The target was a DUF1653 domain-containing protein from Pedobacter, and the sequence used may represent one domain of it.

Target sequence: MMGESFHFKLRGAIYEVIPEEENTYTIFKMGAEYLQILKNSNHKWMRIDYKTDLPVVEENDEVEDIGAVIDQHFLK

Starting design, a 92-residue minibinder: SEKEKIQKGIYEILVYFLKKAGVEAEEKDVEEEALRIYDNLSEESKEFVPEVVEKLRNGDYKGAEEFMDEKAPELKDRAEFKVLKIKKKLKQ

The site spanned strands and loops of the target. It combined nonpolar residues (L38, M46, I48, L54 and P55) with polar ones (N40, S41, N42 and T52) and acidic ones, including E22 and D53. The binder met it mainly through helix 5, with further contacts from helices 2 and 4. All structures and binding changes described here were computed, and none was measured in the lab. Each variant was made from, and compared with, the best design at that point, called the baseline.

## Variant 1: position 87

Mutating K to R at position 87 had a roughly neutral influence on predicted binding. The lysine, on binder helix 5, formed a salt bridge with E22 in a target loop, and arginine formed the same bridge. Either positive side chain appeared to serve, and the baseline kept lysine.

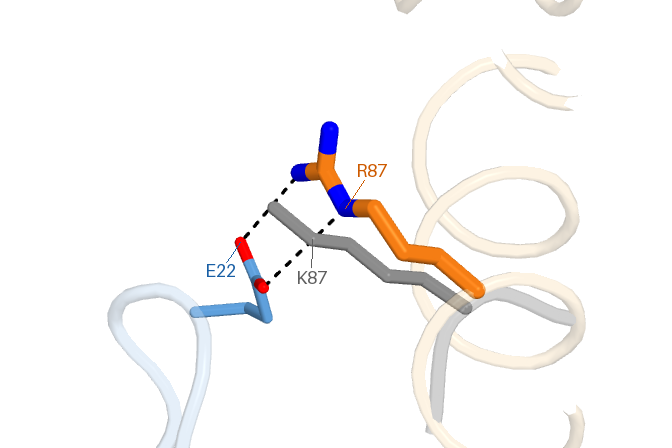
K to R at position 87 beside target E22, with the old side chain in gray, the new one in orange and target residues in blue. Dashes in these pictures mark polar contacts in a single prediction; the text counts only contacts that most of the models share.

## Variant 2: position 85

Once K to G at position 85 was in the sequence, predicted affinity was lower. The helix 5 lysine had formed a salt bridge with target D53, and the variant could not be placed reliably on the target. Glycine removes the charge and tends to destabilize helices, and either effect could explain the loss.

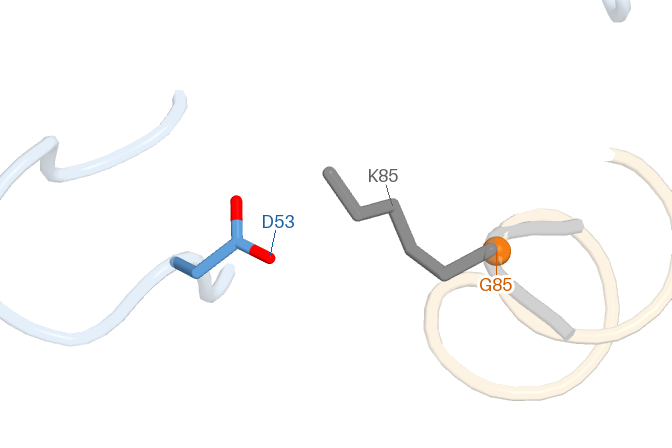
K to G at position 85, with target D53.

## Variant 3: position 74

With E to K at position 74, the binder's engagement with the target was predicted to fade. The glutamate, on helix 5, had only grazed target V57, and the variant's binding geometry was uncertain. So marginal a contact did not explain the cost of reversing the charge.

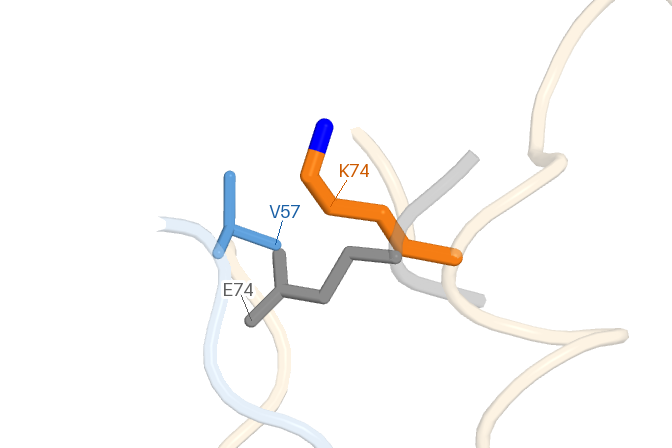
E to K at position 74, with target V57.

## Variant 4: position 40

Changing N to V at binder position 40 hurt modelled binding. This helix 2 asparagine had rested against target T52 and L54, whereas valine gave no dependable arrangement. Although valine might seem a good partner for leucine, it branches close to the backbone and may have fitted this spot less well.

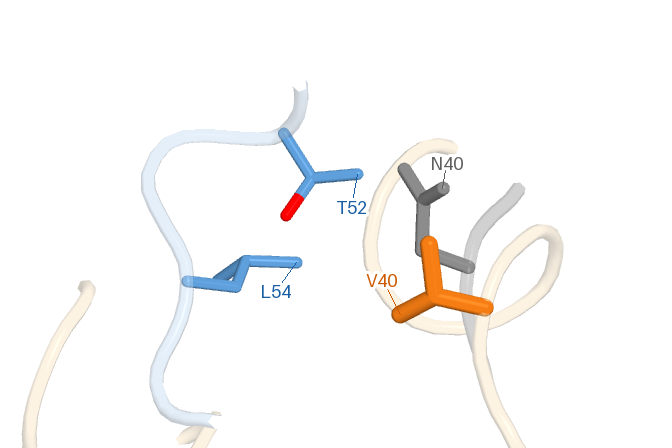
N to V at binder position 40, with target T52 and L54.

## Variant 5: position 84

When the binder took on L to I at position 84, the result was a predicted improvement in binding. Leucine on helix 5 had scarcely reached target E22, but isoleucine packed against it. The two side chains are equal in size, so the gain probably came from shape, with isoleucine better fitting the nonpolar stretch of the glutamate. This variant became the baseline.

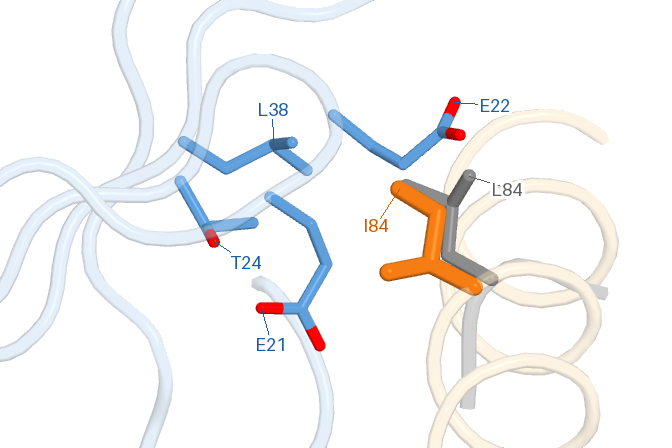
L to I at position 84, with target E21, E22, T24 and L38.

## Variant 6: position 77

Against the new baseline, the variant with D to N at position 77 was predicted to bind far more weakly. The helix 5 aspartate had hydrogen-bonded to target N40 and lain against M46, while the asparagine's contacts could not be established. Asparagine has nearly the same shape, which suggested that the negative charge or the hydrogen-bond accepting ability of the carboxylate mattered.

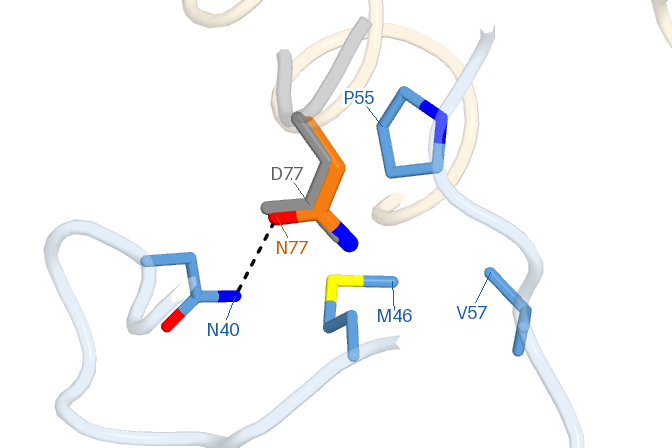
D to N at position 77, with target N40, M46, P55 and V57.

## Variant 7: position 37

The mutation I to F at position 37 strongly disfavored predicted binding. The isoleucine, on helix 2, had made only glancing contact with target L54, and no reliable complex emerged with phenylalanine. The contacts did not account for so large a loss, although the bulkier ring may have disturbed the binder's own packing.

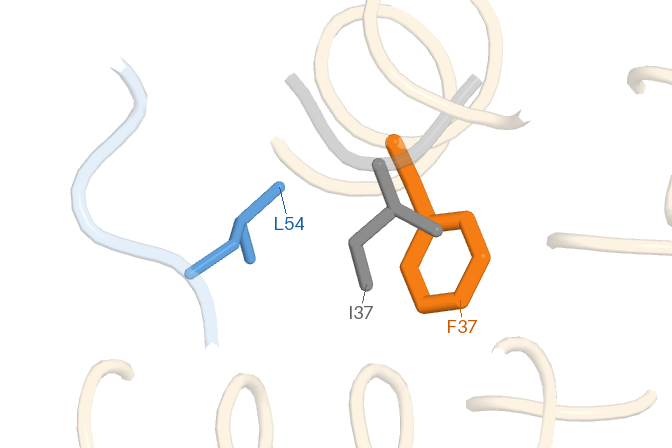
I to F at position 37, with target L54.

## Variant 8: position 80

With E to H at position 80 in place, computed affinity was lower. The glutamate had reached from helix 5 to hydrogen-bond with S41 in a target loop, and the histidine's placement was unresolved. Histidine can also form hydrogen bonds, but its rigid, mostly neutral ring was probably a poor substitute for a flexible acidic side chain.

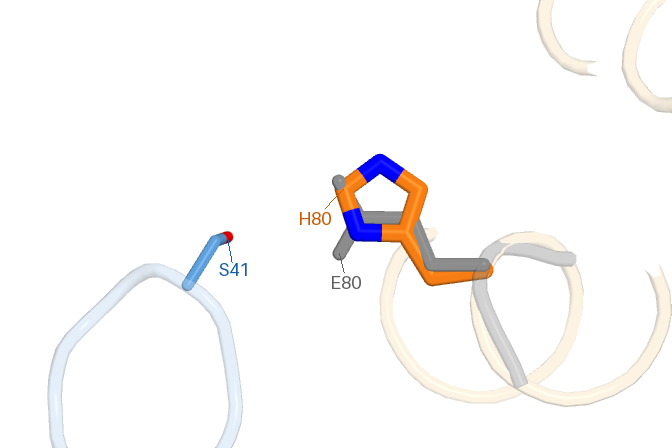
E to H at position 80, with target S41.

## Variant 9: position 87

For K to M at position 87, engagement with the target was expected to weaken. Methionine still lay against target E22, but the lysine's salt bridge was gone. Together with the tolerance for arginine, this suggested that a long side chain was not enough and that positive charge contributed.

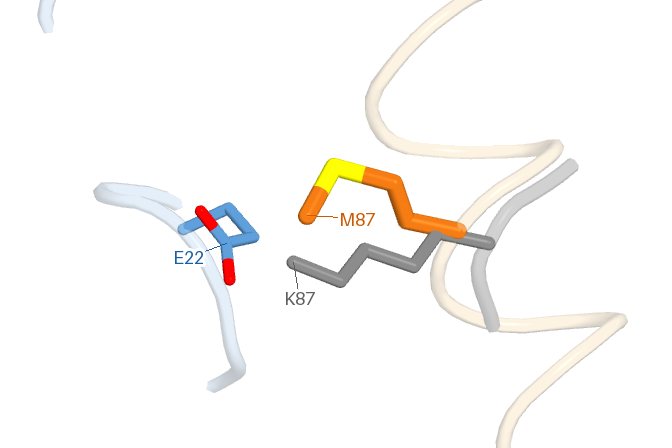
K to M at position 87, with target E22.

## Variant 10: positions 77 and 78

Combining D to L at position 77 with R to M at position 78 badly hurt predicted binding. In the baseline, binder D77 hydrogen-bonded to target N40, while its helix 5 neighbor R78 packed against target L54 and P55 and hydrogen-bonded to the P55 backbone. The variant could not be positioned with confidence. Neither nonpolar replacement would be expected to preserve those bonds, but the loss could not be divided between them.

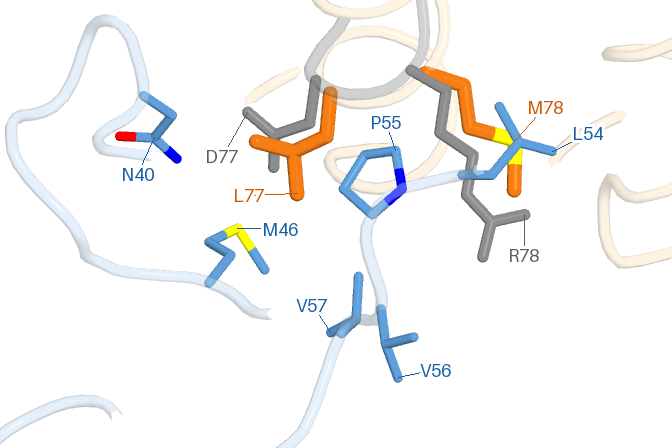
D to L at position 77 and R to M at position 78, with target N40, M46, L54, P55, V56 and V57.

## Variant 11: position 80

Giving the binder E to I at position 80 resulted in a large loss of modelled binding. The variant had no well-defined placement, and an isoleucine side chain cannot make the hydrogen bond that glutamate made to target S41. As with histidine, the result suggested that this polar loop was better matched by glutamate.

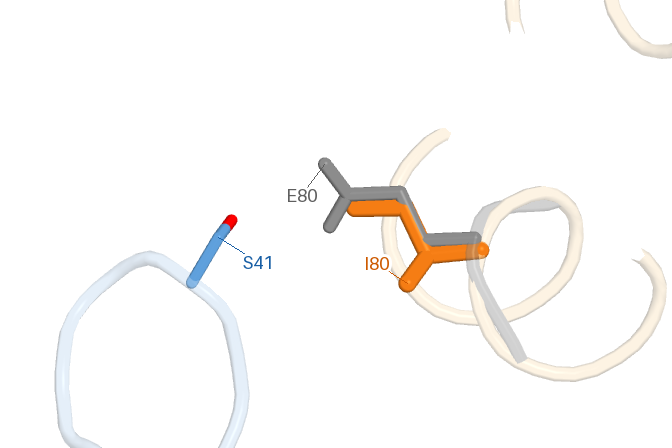
E to I at position 80, with target S41 and the variant overlaid on the baseline's pose.

## Variant 12: position 87

Relative to the baseline, the variant with K to E at position 87 was predicted to bind much more weakly. A negative charge replaced the lysine that had paired with target E22, and the resulting complex was uncertain. Repulsion would fit the whole series at this position, where a positive residue was tolerated, a neutral one was worse and a negative one was far worse.

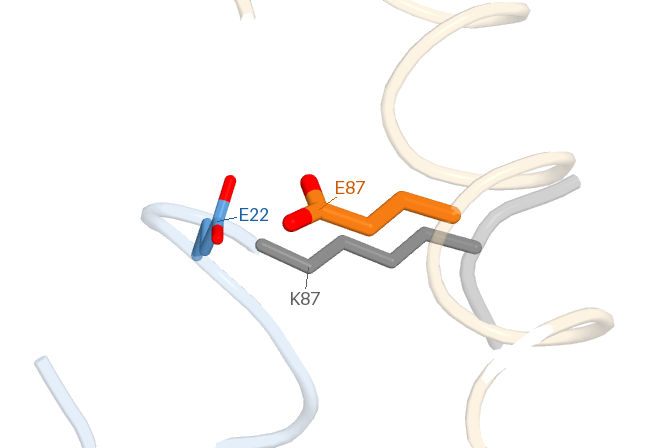
K to E at position 87, with target E22.

## Variant 13: positions 78 and 84

Together, R to V at position 78 and I to Y at position 84 strongly disfavored computed binding. No trustworthy contacts could be assigned to either new residue. Valine lacks the reach and the donor groups that arginine presented to target L54 and P55, and tyrosine may have been too bulky where isoleucine met target E22. Either mutation, or both, could have been responsible.

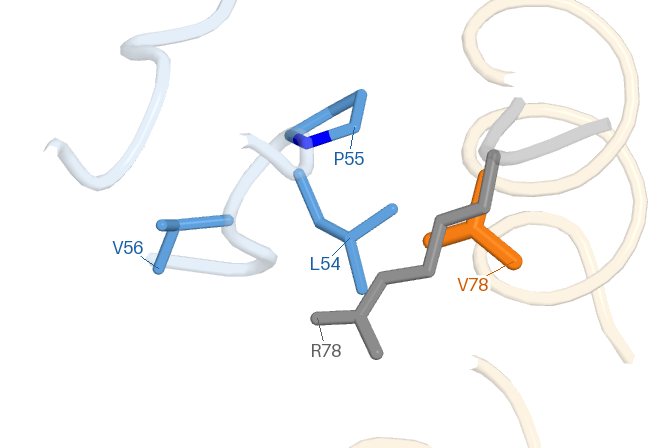
R to V at position 78, with target L54, P55 and V56.

## Variant 14: position 81

Once F to Y at position 81 was introduced, predicted affinity was higher. The phenylalanine on helix 5 had sat against the target strand residues L38, I48, D53, L54 and P55. Tyrosine retained that packing and added a hydrogen bond to D53. It probably suited this patch because the ring covered nonpolar surface while the hydroxyl offered a polar partner. The variant became the baseline, carrying both Y81 and I84.

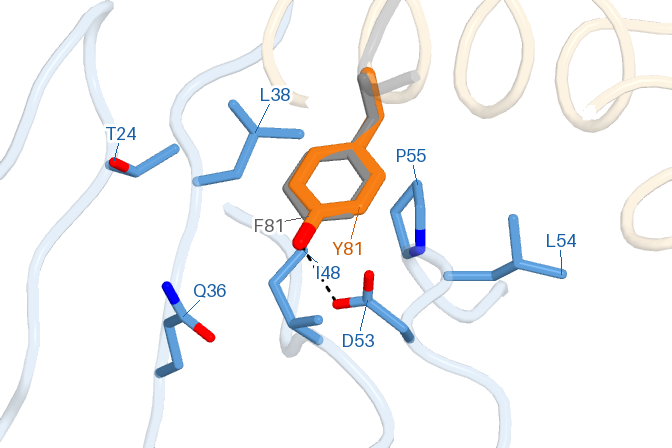
F to Y at position 81, with target T24, Q36, L38, I48, D53, L54 and P55.

## Variant 15: positions 85 and 87

With K to H at position 85 and K to Q at position 87, modelled engagement with the target fell sharply. The lysines had formed salt bridges with target D53 and E22, respectively, and the variant's binding mode was unclear. Loss of positive charge was a plausible cause, in line with earlier variants at both positions, though neither mutation was tested alone.

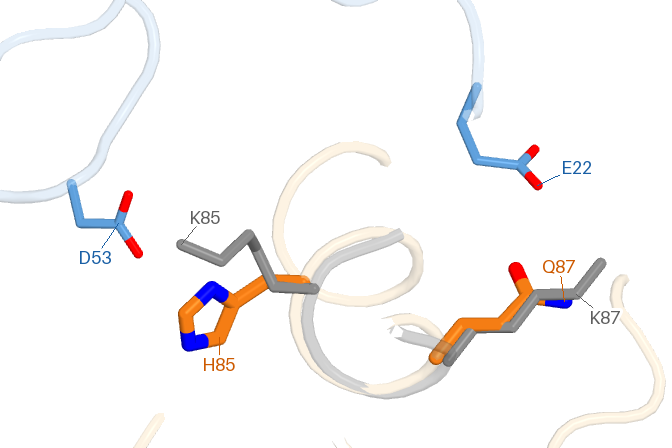
K to H at position 85 and K to Q at position 87, with target E22 and D53.

## Variant 16: position 80

The change of E to D at position 80 greatly hurt predicted binding. Aspartate kept the negative charge but only brushed target S41, to which glutamate had hydrogen-bonded. Because aspartate is one methylene group shorter, reach appeared to matter, and charge alone was insufficient.

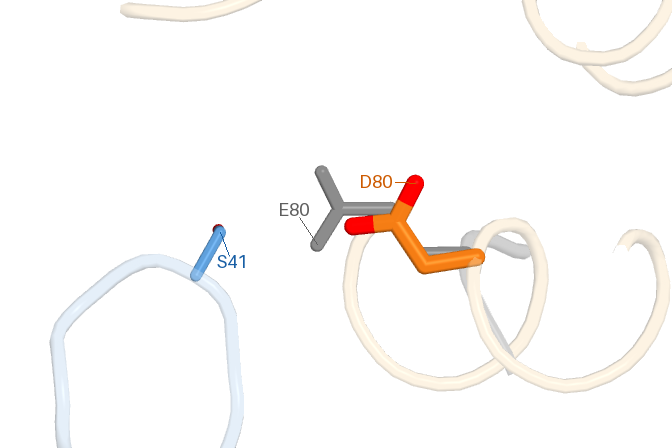
E to D at position 80, with target S41.

## Variant 17: positions 36 and 82

When the binder took on R to K at position 36 and K to R at position 82, the result was a large predicted improvement in binding. On helix 2, R36 had only skimmed target L54, whereas K36 packed against it and hydrogen-bonded to the backbone of target T52. On helix 5, R82 kept the lysine's contacts, forming a salt bridge with target D53, hydrogen-bonding to its backbone and packing against L54.

The new contacts arose at position 36, but arginine's broader charged group might also have engaged D53 better, so neither mutation could be credited alone. Both were carried into the baseline.

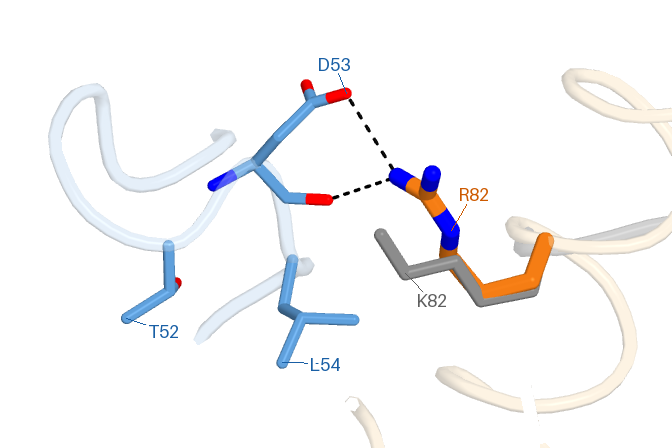
K to R at position 82, with target T52, D53 and L54.

## Variant 18: positions 77 and 81

Compared with that baseline, the variant with D to Q at position 77 and Y to R at position 81 was predicted to bind far more weakly. Its orientation on the target was not reliably defined. It gave up both the carboxylate facing target N40 and the aromatic ring covering target L38, I48, L54 and P55. Both losses may have contributed, and the baseline was retained.

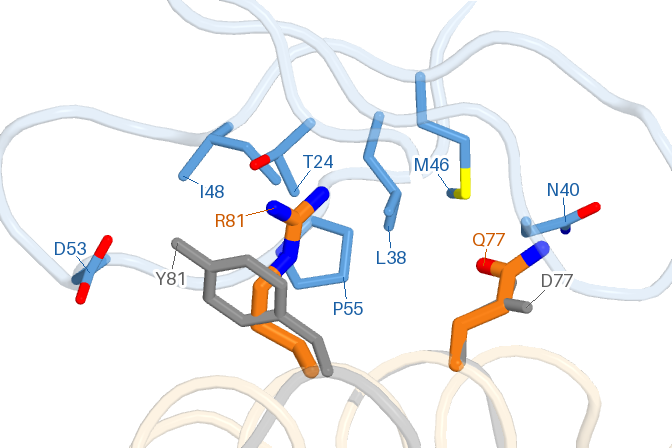
D to Q at position 77 and Y to R at position 81, overlaid on the baseline's pose, with target T24, L38, N40, M46, I48, D53 and P55.

## Final design

Variant 17 was the best design overall and was predicted to bind far better than the start. It carried R to K at position 36, F to Y at position 81, K to R at position 82 and L to I at position 84. Its interface was modelled with confidence.

Final sequence: SEKEKIQKGIYEILVYFLKKAGVEAEEKDVEEEALKIYDNLSEESKEFVPEVVEKLRNGDYKGAEEFMDEKAPELKDRAEYRVIKIKKKLKQ

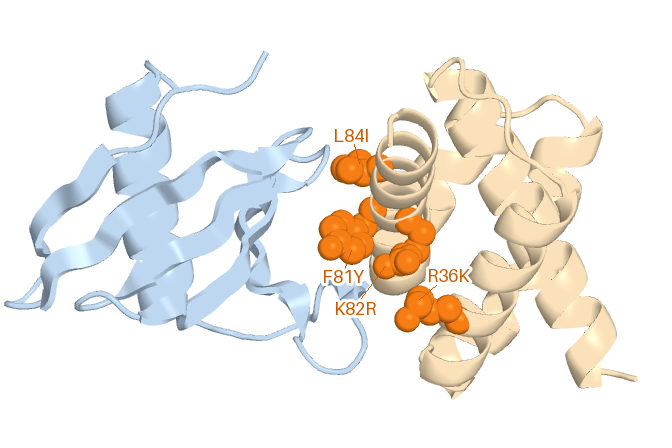
The final complex, with the target in pale blue, the binder in pale orange and side chains that differ from the start as orange spheres.

## What the predictions favored

The predictions favored an interface carried by binder helix 5, with an aromatic ring at position 81 over target L38, I48, L54 and P55. Tyrosine, which also hydrogen-bonded to target D53, was preferred to phenylalanine. Positive side chains suited the target's acidic residues, with binder R82 and K85 facing D53 and either lysine or arginine at position 87 facing E22. Isoleucine was preferred to leucine at position 84, also beside E22. On helix 2, binder K36 and N40 met target T52 and L54, although K36 was assessed only together with R82.

The polar contacts appeared to need particular side chains. Aspartate was favored at position 77 for target N40, and glutamate at position 80 for target S41. Binder R78 hydrogen-bonded to the target P55 backbone but was replaced only in double mutants, and binder D69, which bonded to target N42, was never varied.

The predictions argued against glycine at position 85, a neutral or especially a negative residue at 87, lysine at 74, phenylalanine at 37 and valine at 40. They also disfavored every replacement tried at positions 77 and 80, where even the close substitutes, asparagine at 77 and aspartate at 80, brought large predicted losses.